# A nanobody against 8-oxo-dGTP diphosphatase

Target, bacterial 8-oxo-dGTP diphosphatase: MIYKKIPKDFSPKFQVVSCYLEYQGTLLFLHRPEHKSQGGKWGMPAGKVEAGETTEEALVREIKEEAGVEINKNKLHYLDKIAVRHSEYDFIYHMYKIELNEIPKIKINPAEHQDYKWATPQDALSLDLVTDLDECIKMYH

Starting nanobody, numbered sequentially along its chain: EVQLVESGGGLVQAGESLRLSCAASGSTGRIYEMGWYRQPPGKQREGVAAILFMGITVYAESVKGRFAISKANAKNTVYLQMNSLRPEDTAVYYCKVKTSSGVYWGQGTQVTVSS

All structures and binding outcomes described here were predicted from models of the complex, not measured.

## CDR2 and the hydrophobic patch

Introduced into the starting nanobody, F53Y/T57E/K98P produced a gain in predicted binding. Binder F53, in CDR2, had rested against target I2, I82, V84, Y93, D132 and C136. Tyrosine kept an aromatic ring on this largely hydrophobic patch and retained those contacts except C136, which the binder's M54 picked up. Nearby, T57 had only grazed target S37, whereas the longer E57 packed against it and formed a hydrogen bond. In CDR3, K98P removed a faint contact with target M1.

Elsewhere, the backbone of binder G55 gained a hydrogen bond to target Q38, and framework Y37 stopped packing against target H86. The added polar contacts may have helped, but no single substitution could be credited. This variant became the working design.

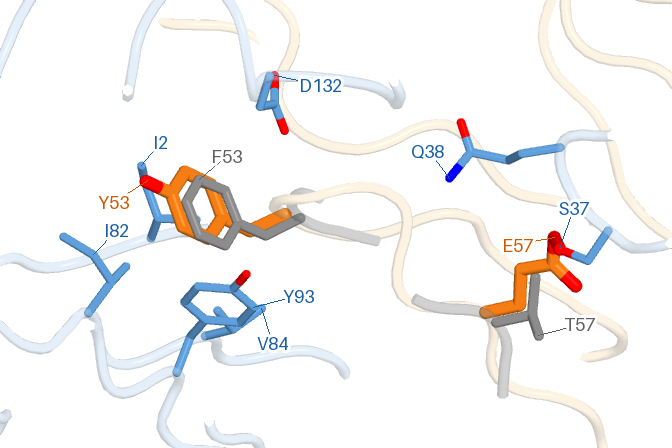
F53Y and T57E near target I2, S37, Q38, I82, V84, Y93 and D132, with old side chains in gray, new ones in orange and target residues in blue. In every panel, a dashed line is a polar contact in that particular model; the text counts only contacts that most of the models share.

Next came M54F/E57I, which greatly worsened predicted binding. Binder M54 had lain against target Y93, D132, L133 and C136 while its backbone hydrogen-bonded to D132. Methionine is unbranched and can bend to fit an irregular surface, which a rigid phenyl ring may not have managed. Isoleucine at 57 also could not supply the side-chain hydrogen bond to target S37. The variant had no reliable modeled placement, so these explanations remained inferences, and both substitutions were dropped.

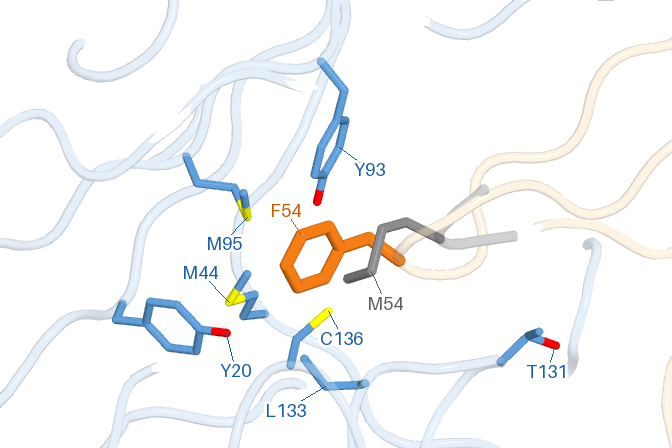
M54F with target Y93, M95, T131, L133 and C136 among the surrounding residues.

V58Y, tested alone, was predicted to strongly disfavor complex formation. Binder V58, in CDR2, had packed against the aromatic rings of target F14 and Y89. Tyrosine is a chemically reasonable partner for such rings, but it needs much more room than valine and may not have been accommodated in this version of the binder. No dependable complex emerged to show what happened, and the working design kept V58.

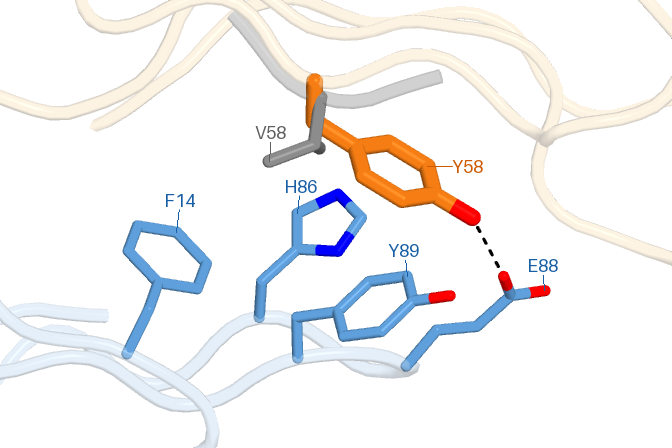
V58Y beside target F14, H86, E88 and Y89.

For Y32Q/Y53L/I56V, the predicted verdict was much worse binding. Binder Y32, in CDR1, had touched target I2, Y53 had covered the patch around I82 and V84, and I56 had packed against target F14, V16, F91 and Y93. The substitutions removed both aromatic rings and shortened the isoleucine, plausibly leaving too little nonpolar surface to fill the interface. The model could not place this binder with confidence, and the loss could not be assigned to one position. None of the substitutions was kept.

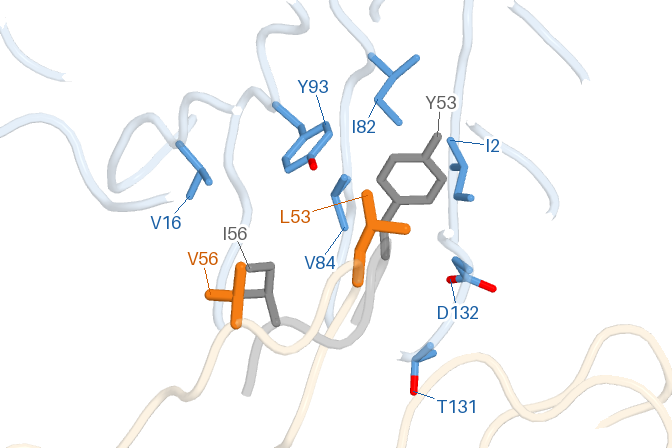
Y53L and I56V near target I2, V16, I82, V84, Y93 and D132.

## CDR3 and the contacts around CDR2

With T99I in place, the binder outperformed the working design in the prediction. Neither threonine nor isoleucine at this CDR3 position made a lasting contact with the target. The gains appeared in CDR1, where binder Y32 now packed against target D132 and E135 and hydrogen-bonded to E135. Meanwhile, binder G55 lost its backbone hydrogen bond to target Q38, and I56 lost contact with target Y93. The more hydrophobic residue may have altered how the binder's loops sat against each other, an indirect route to a better fit. T99I was carried forward.

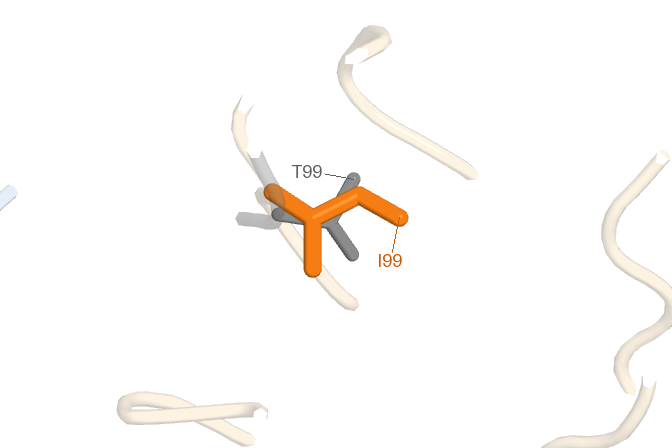
T99I, with no target residue close enough to be drawn.

According to the prediction, the M54W/E57N variant bound far more poorly than the working design. Binder M54 had by then been making backbone hydrogen bonds to target Q38 and D132, with its side chain against Y93, L133 and C136. Tryptophan is larger still than phenylalanine and may have been too bulky there. Asparagine can form hydrogen bonds, but it is shorter than E57 and might not have reached target S37. With no trustworthy pose to distinguish these possibilities, the pair was discarded.

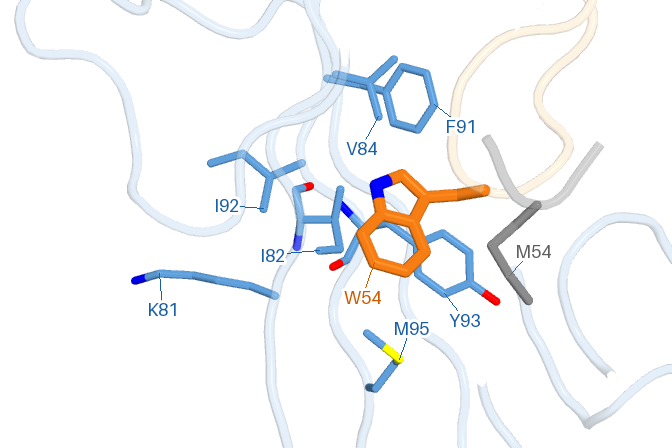
M54W, with the variant laid onto the earlier design's pose, near target I82, V84, F91, Y93 and M95.

Added to the working design, Y59W produced essentially no net change in predicted binding. This CDR2 residue hydrogen-bonded to target Y89 through its backbone both before and after the substitution. A main-chain bond can survive a side-chain swap, which probably explained the tolerance. The larger ring added no contact, and binder M54 lost its backbone bond to target Q38. Y59 stayed.

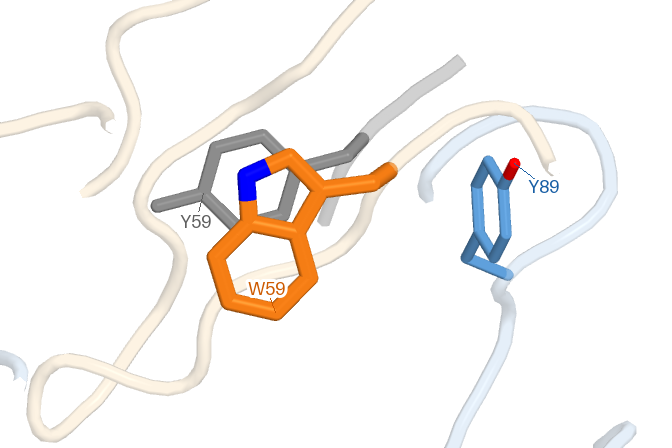
Y59W next to target Y89.

Then came A50H, which left predicted binding about where it had been. Binder A50, at the start of CDR2, had packed against target H86, and histidine did the same. There was apparently room for a larger, more polar side chain, but it found no new partner. The working design retained alanine.

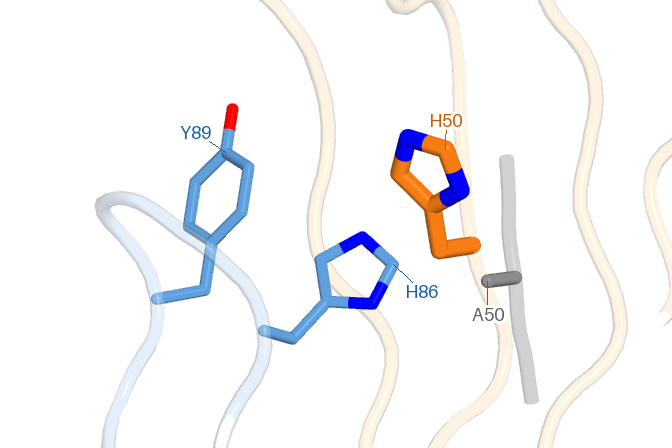
A50H near target H86 and Y89.

I56V on its own appeared to leave modeled complex formation largely unaffected. Binder I56 had contacted target F14, V16 and F91. Valine, one carbon smaller, still reached both phenylalanines but no longer touched V16, and binder M54 again lost its backbone bond to target Q38. A branched hydrophobic side chain of either size therefore seemed adequate. This suggested that the earlier loss with Y32Q/Y53L/I56V owed more to the other substitutions. I56 was retained.

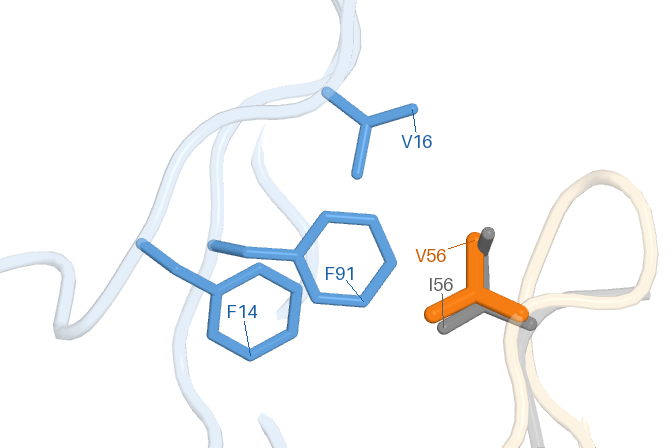
I56V against target F14, V16 and F91.

For L52P, the prediction was much worse binding. Binder L52, in CDR2, had packed against target V84, H86 and F91, a surface well suited to leucine's nonpolar branches. Proline has less reach, lacks a backbone amide hydrogen and restricts the chain's geometry. It may thus have both removed packing and distorted the loop carrying Y53 and M54. No convincing bound arrangement was found, and leucine remained.

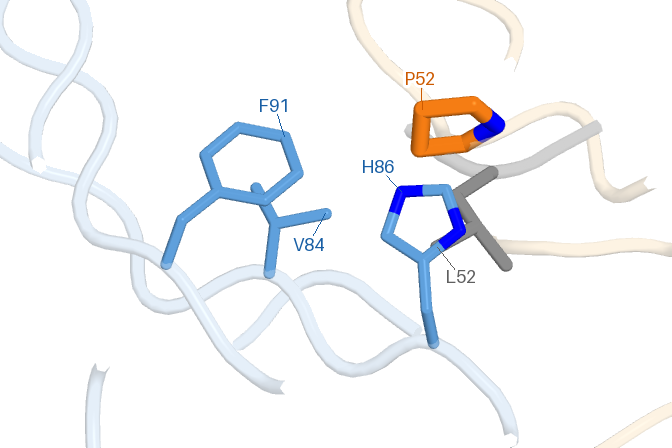
L52P beside target V84, H86 and F91.

## Where CDR1 and CDR2 meet the target helix

With R30H/Y53L in place, the binder fell far below the working design in predicted binding. Binder R30, in CDR1, had formed salt bridges with target D132, D134 and E135, an acidic cluster at the start of a helix. Histidine is shorter and mostly uncharged at neutral pH, making it an unlikely stand-in. Leucine at 53 again removed the flat ring lying against target I2, I82, V84 and Y93. Either change could have explained why no reliable complex was modeled, and neither was adopted.

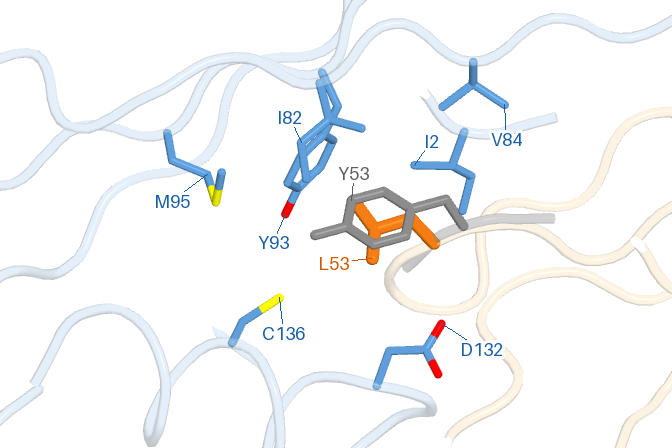
Y53L among target I2, I82, V84, Y93, D132 and C136.

The Y32F/Y53H variant was predicted to bind far less well than the working design. Binder Y32 had packed against target I2, D132 and E135 and hydrogen-bonded to E135. Phenylalanine preserved the ring but removed the hydroxyl available for such bonding. At binder position 53, histidine offered a smaller, more polar ring to a mostly hydrophobic patch. The variant's placement was too uncertain to reveal which mattered more, so both tyrosines stayed.

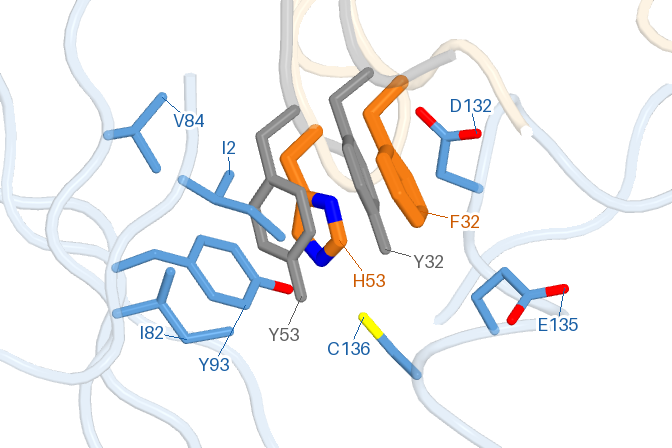
Y53H and Y32F near target I2, I82, V84, Y93, D132 and E135.

## The interface rim and the CDR2 contacts

Introduced into the working design, G29S/I51N produced a gain in predicted binding. Binder positions 29, in CDR1, and 51, in CDR2, had no persistent target contacts before or after. Instead, binder E33 gained packing against target M1, V58 regained contact with target F14, and the backbone of framework A60 recovered a hydrogen bond to target Y89. The substitutions may have adjusted the loops' shape, although the contacts did not show how or which was responsible. Both entered the working design.

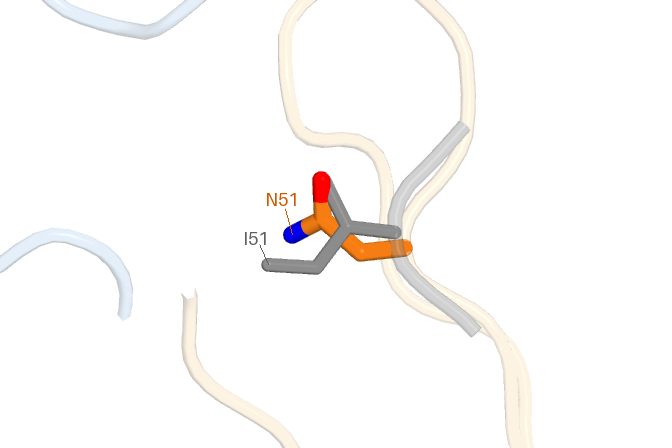
I51N, with no target residue near enough to be shown.

Next was T28S, which left predicted binding roughly unchanged. The substitution removed a methyl group from this CDR1 residue while keeping its hydroxyl. Neither side chain engaged the target steadily, consistent with the neutral outcome. The working design kept T28.

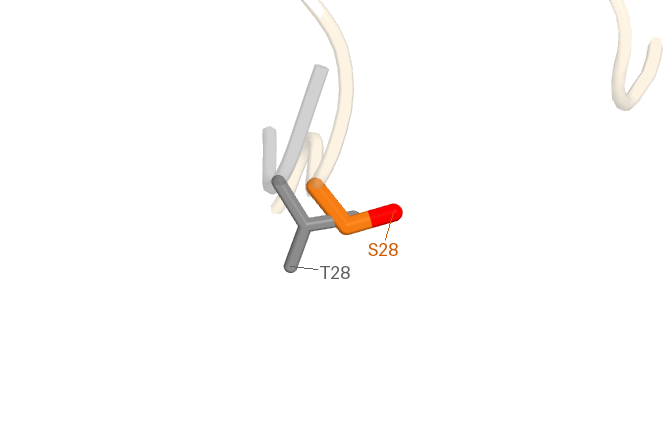
T28S, with no target residue within drawing range.

M54L/E57I was predicted to strongly disfavor complex formation. Leucine is close to methionine in size, but its branching may have fitted poorly against target Y93, L133 and C136. Isoleucine again removed binder E57's hydrogen bond to target S37, and no credible pose resulted. Every replacement of M54 had come with a replacement of E57, so their effects could not be separated. The pair was rejected.

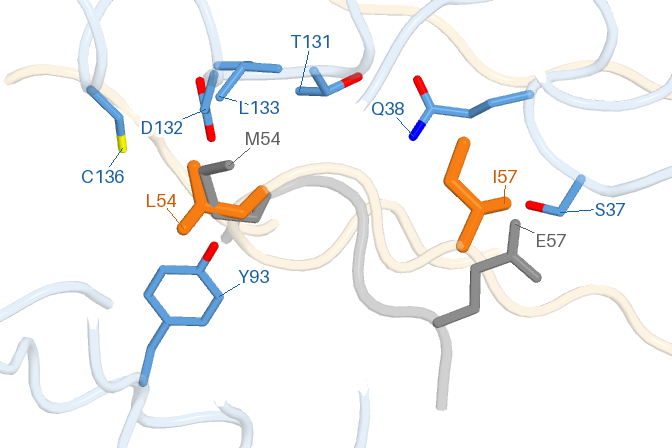
M54L and E57I near target S37, Q38, Y93, D132, L133 and C136.

For T28S/V58Y, the predicted verdict was better binding. Binder S28 still made no steady target contact. V58 had touched target F14 and Y89, whereas Y58 packed against H86 and Y89, placing its ring against those of a target loop. Framework K71 gained a backbone hydrogen bond to target K41, while binder E33 lost its packing on M1 and A60 lost its bond to Y89.

V58Y alone had fared much worse earlier, and T28S alone had been neutral. Tyrosine's benefit therefore seemed to depend on its background, which now included T99I, G29S and I51N as well as T28S. The contacts did not identify which made the difference. Both substitutions were kept.

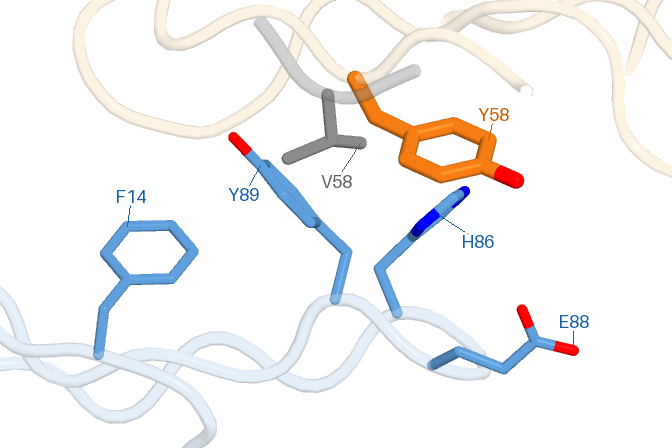
V58Y near target F14, H86, E88 and Y89.

## The complex as a whole

The best design combined T28S/G29S/I51N/F53Y/T57E/V58Y/K98P/T99I. It was predicted to bind far better than the starting nanobody, with a confidently modeled interface.

Its sequence: EVQLVESGGGLVQAGESLRLSCAASGSSSRIYEMGWYRQPPGKQREGVAANLYMGIEYYAESVKGRFAISKANAKNTVYLQMNSLRPEDTAVYYCKVPISSGVYWGQGTQVTVSS

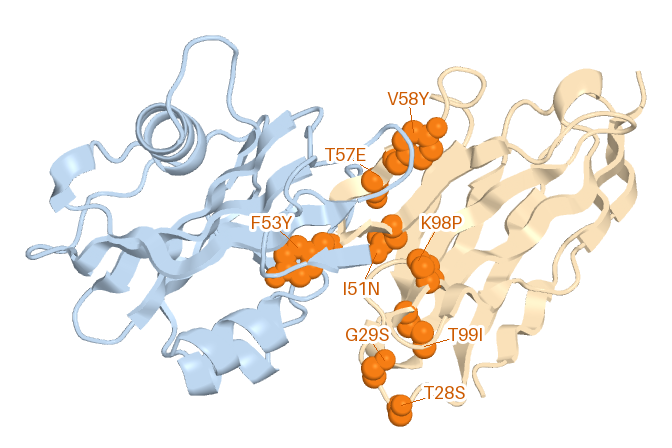
The whole final complex, with the target in pale blue, the binder in pale orange and side chains that differ from the start as orange spheres.

## What this target wants from a binder

The predictions favored a hydrophobic CDR2 surface: leucine at binder position 52 against target H86 and F91, tyrosine at 53 over I2, I82, V84 and Y93, flexible methionine at 54 against Y93, L133 and C136, and isoleucine or valine at 56 against F14 and F91. Tyrosine at 58 suited target H86 and Y89, but only in the later background.

Beside this surface, the models favored charged and polar partners for the target's acidic cluster, with binder R30 pairing with D132 and D134 and Y32 hydrogen-bonding to E135. Binder E57 was retained, although its bond to target S37 was absent from the final interface. Changes at binder positions 29, 51 and 99 accompanied predicted gains without touching the target.

The predictions argued against proline at 52. They also disfavored leucine or histidine at 53, replacing R30 or Y32, and replacing M54 together with E57, although those warnings came from combined substitutions and did not isolate any one position.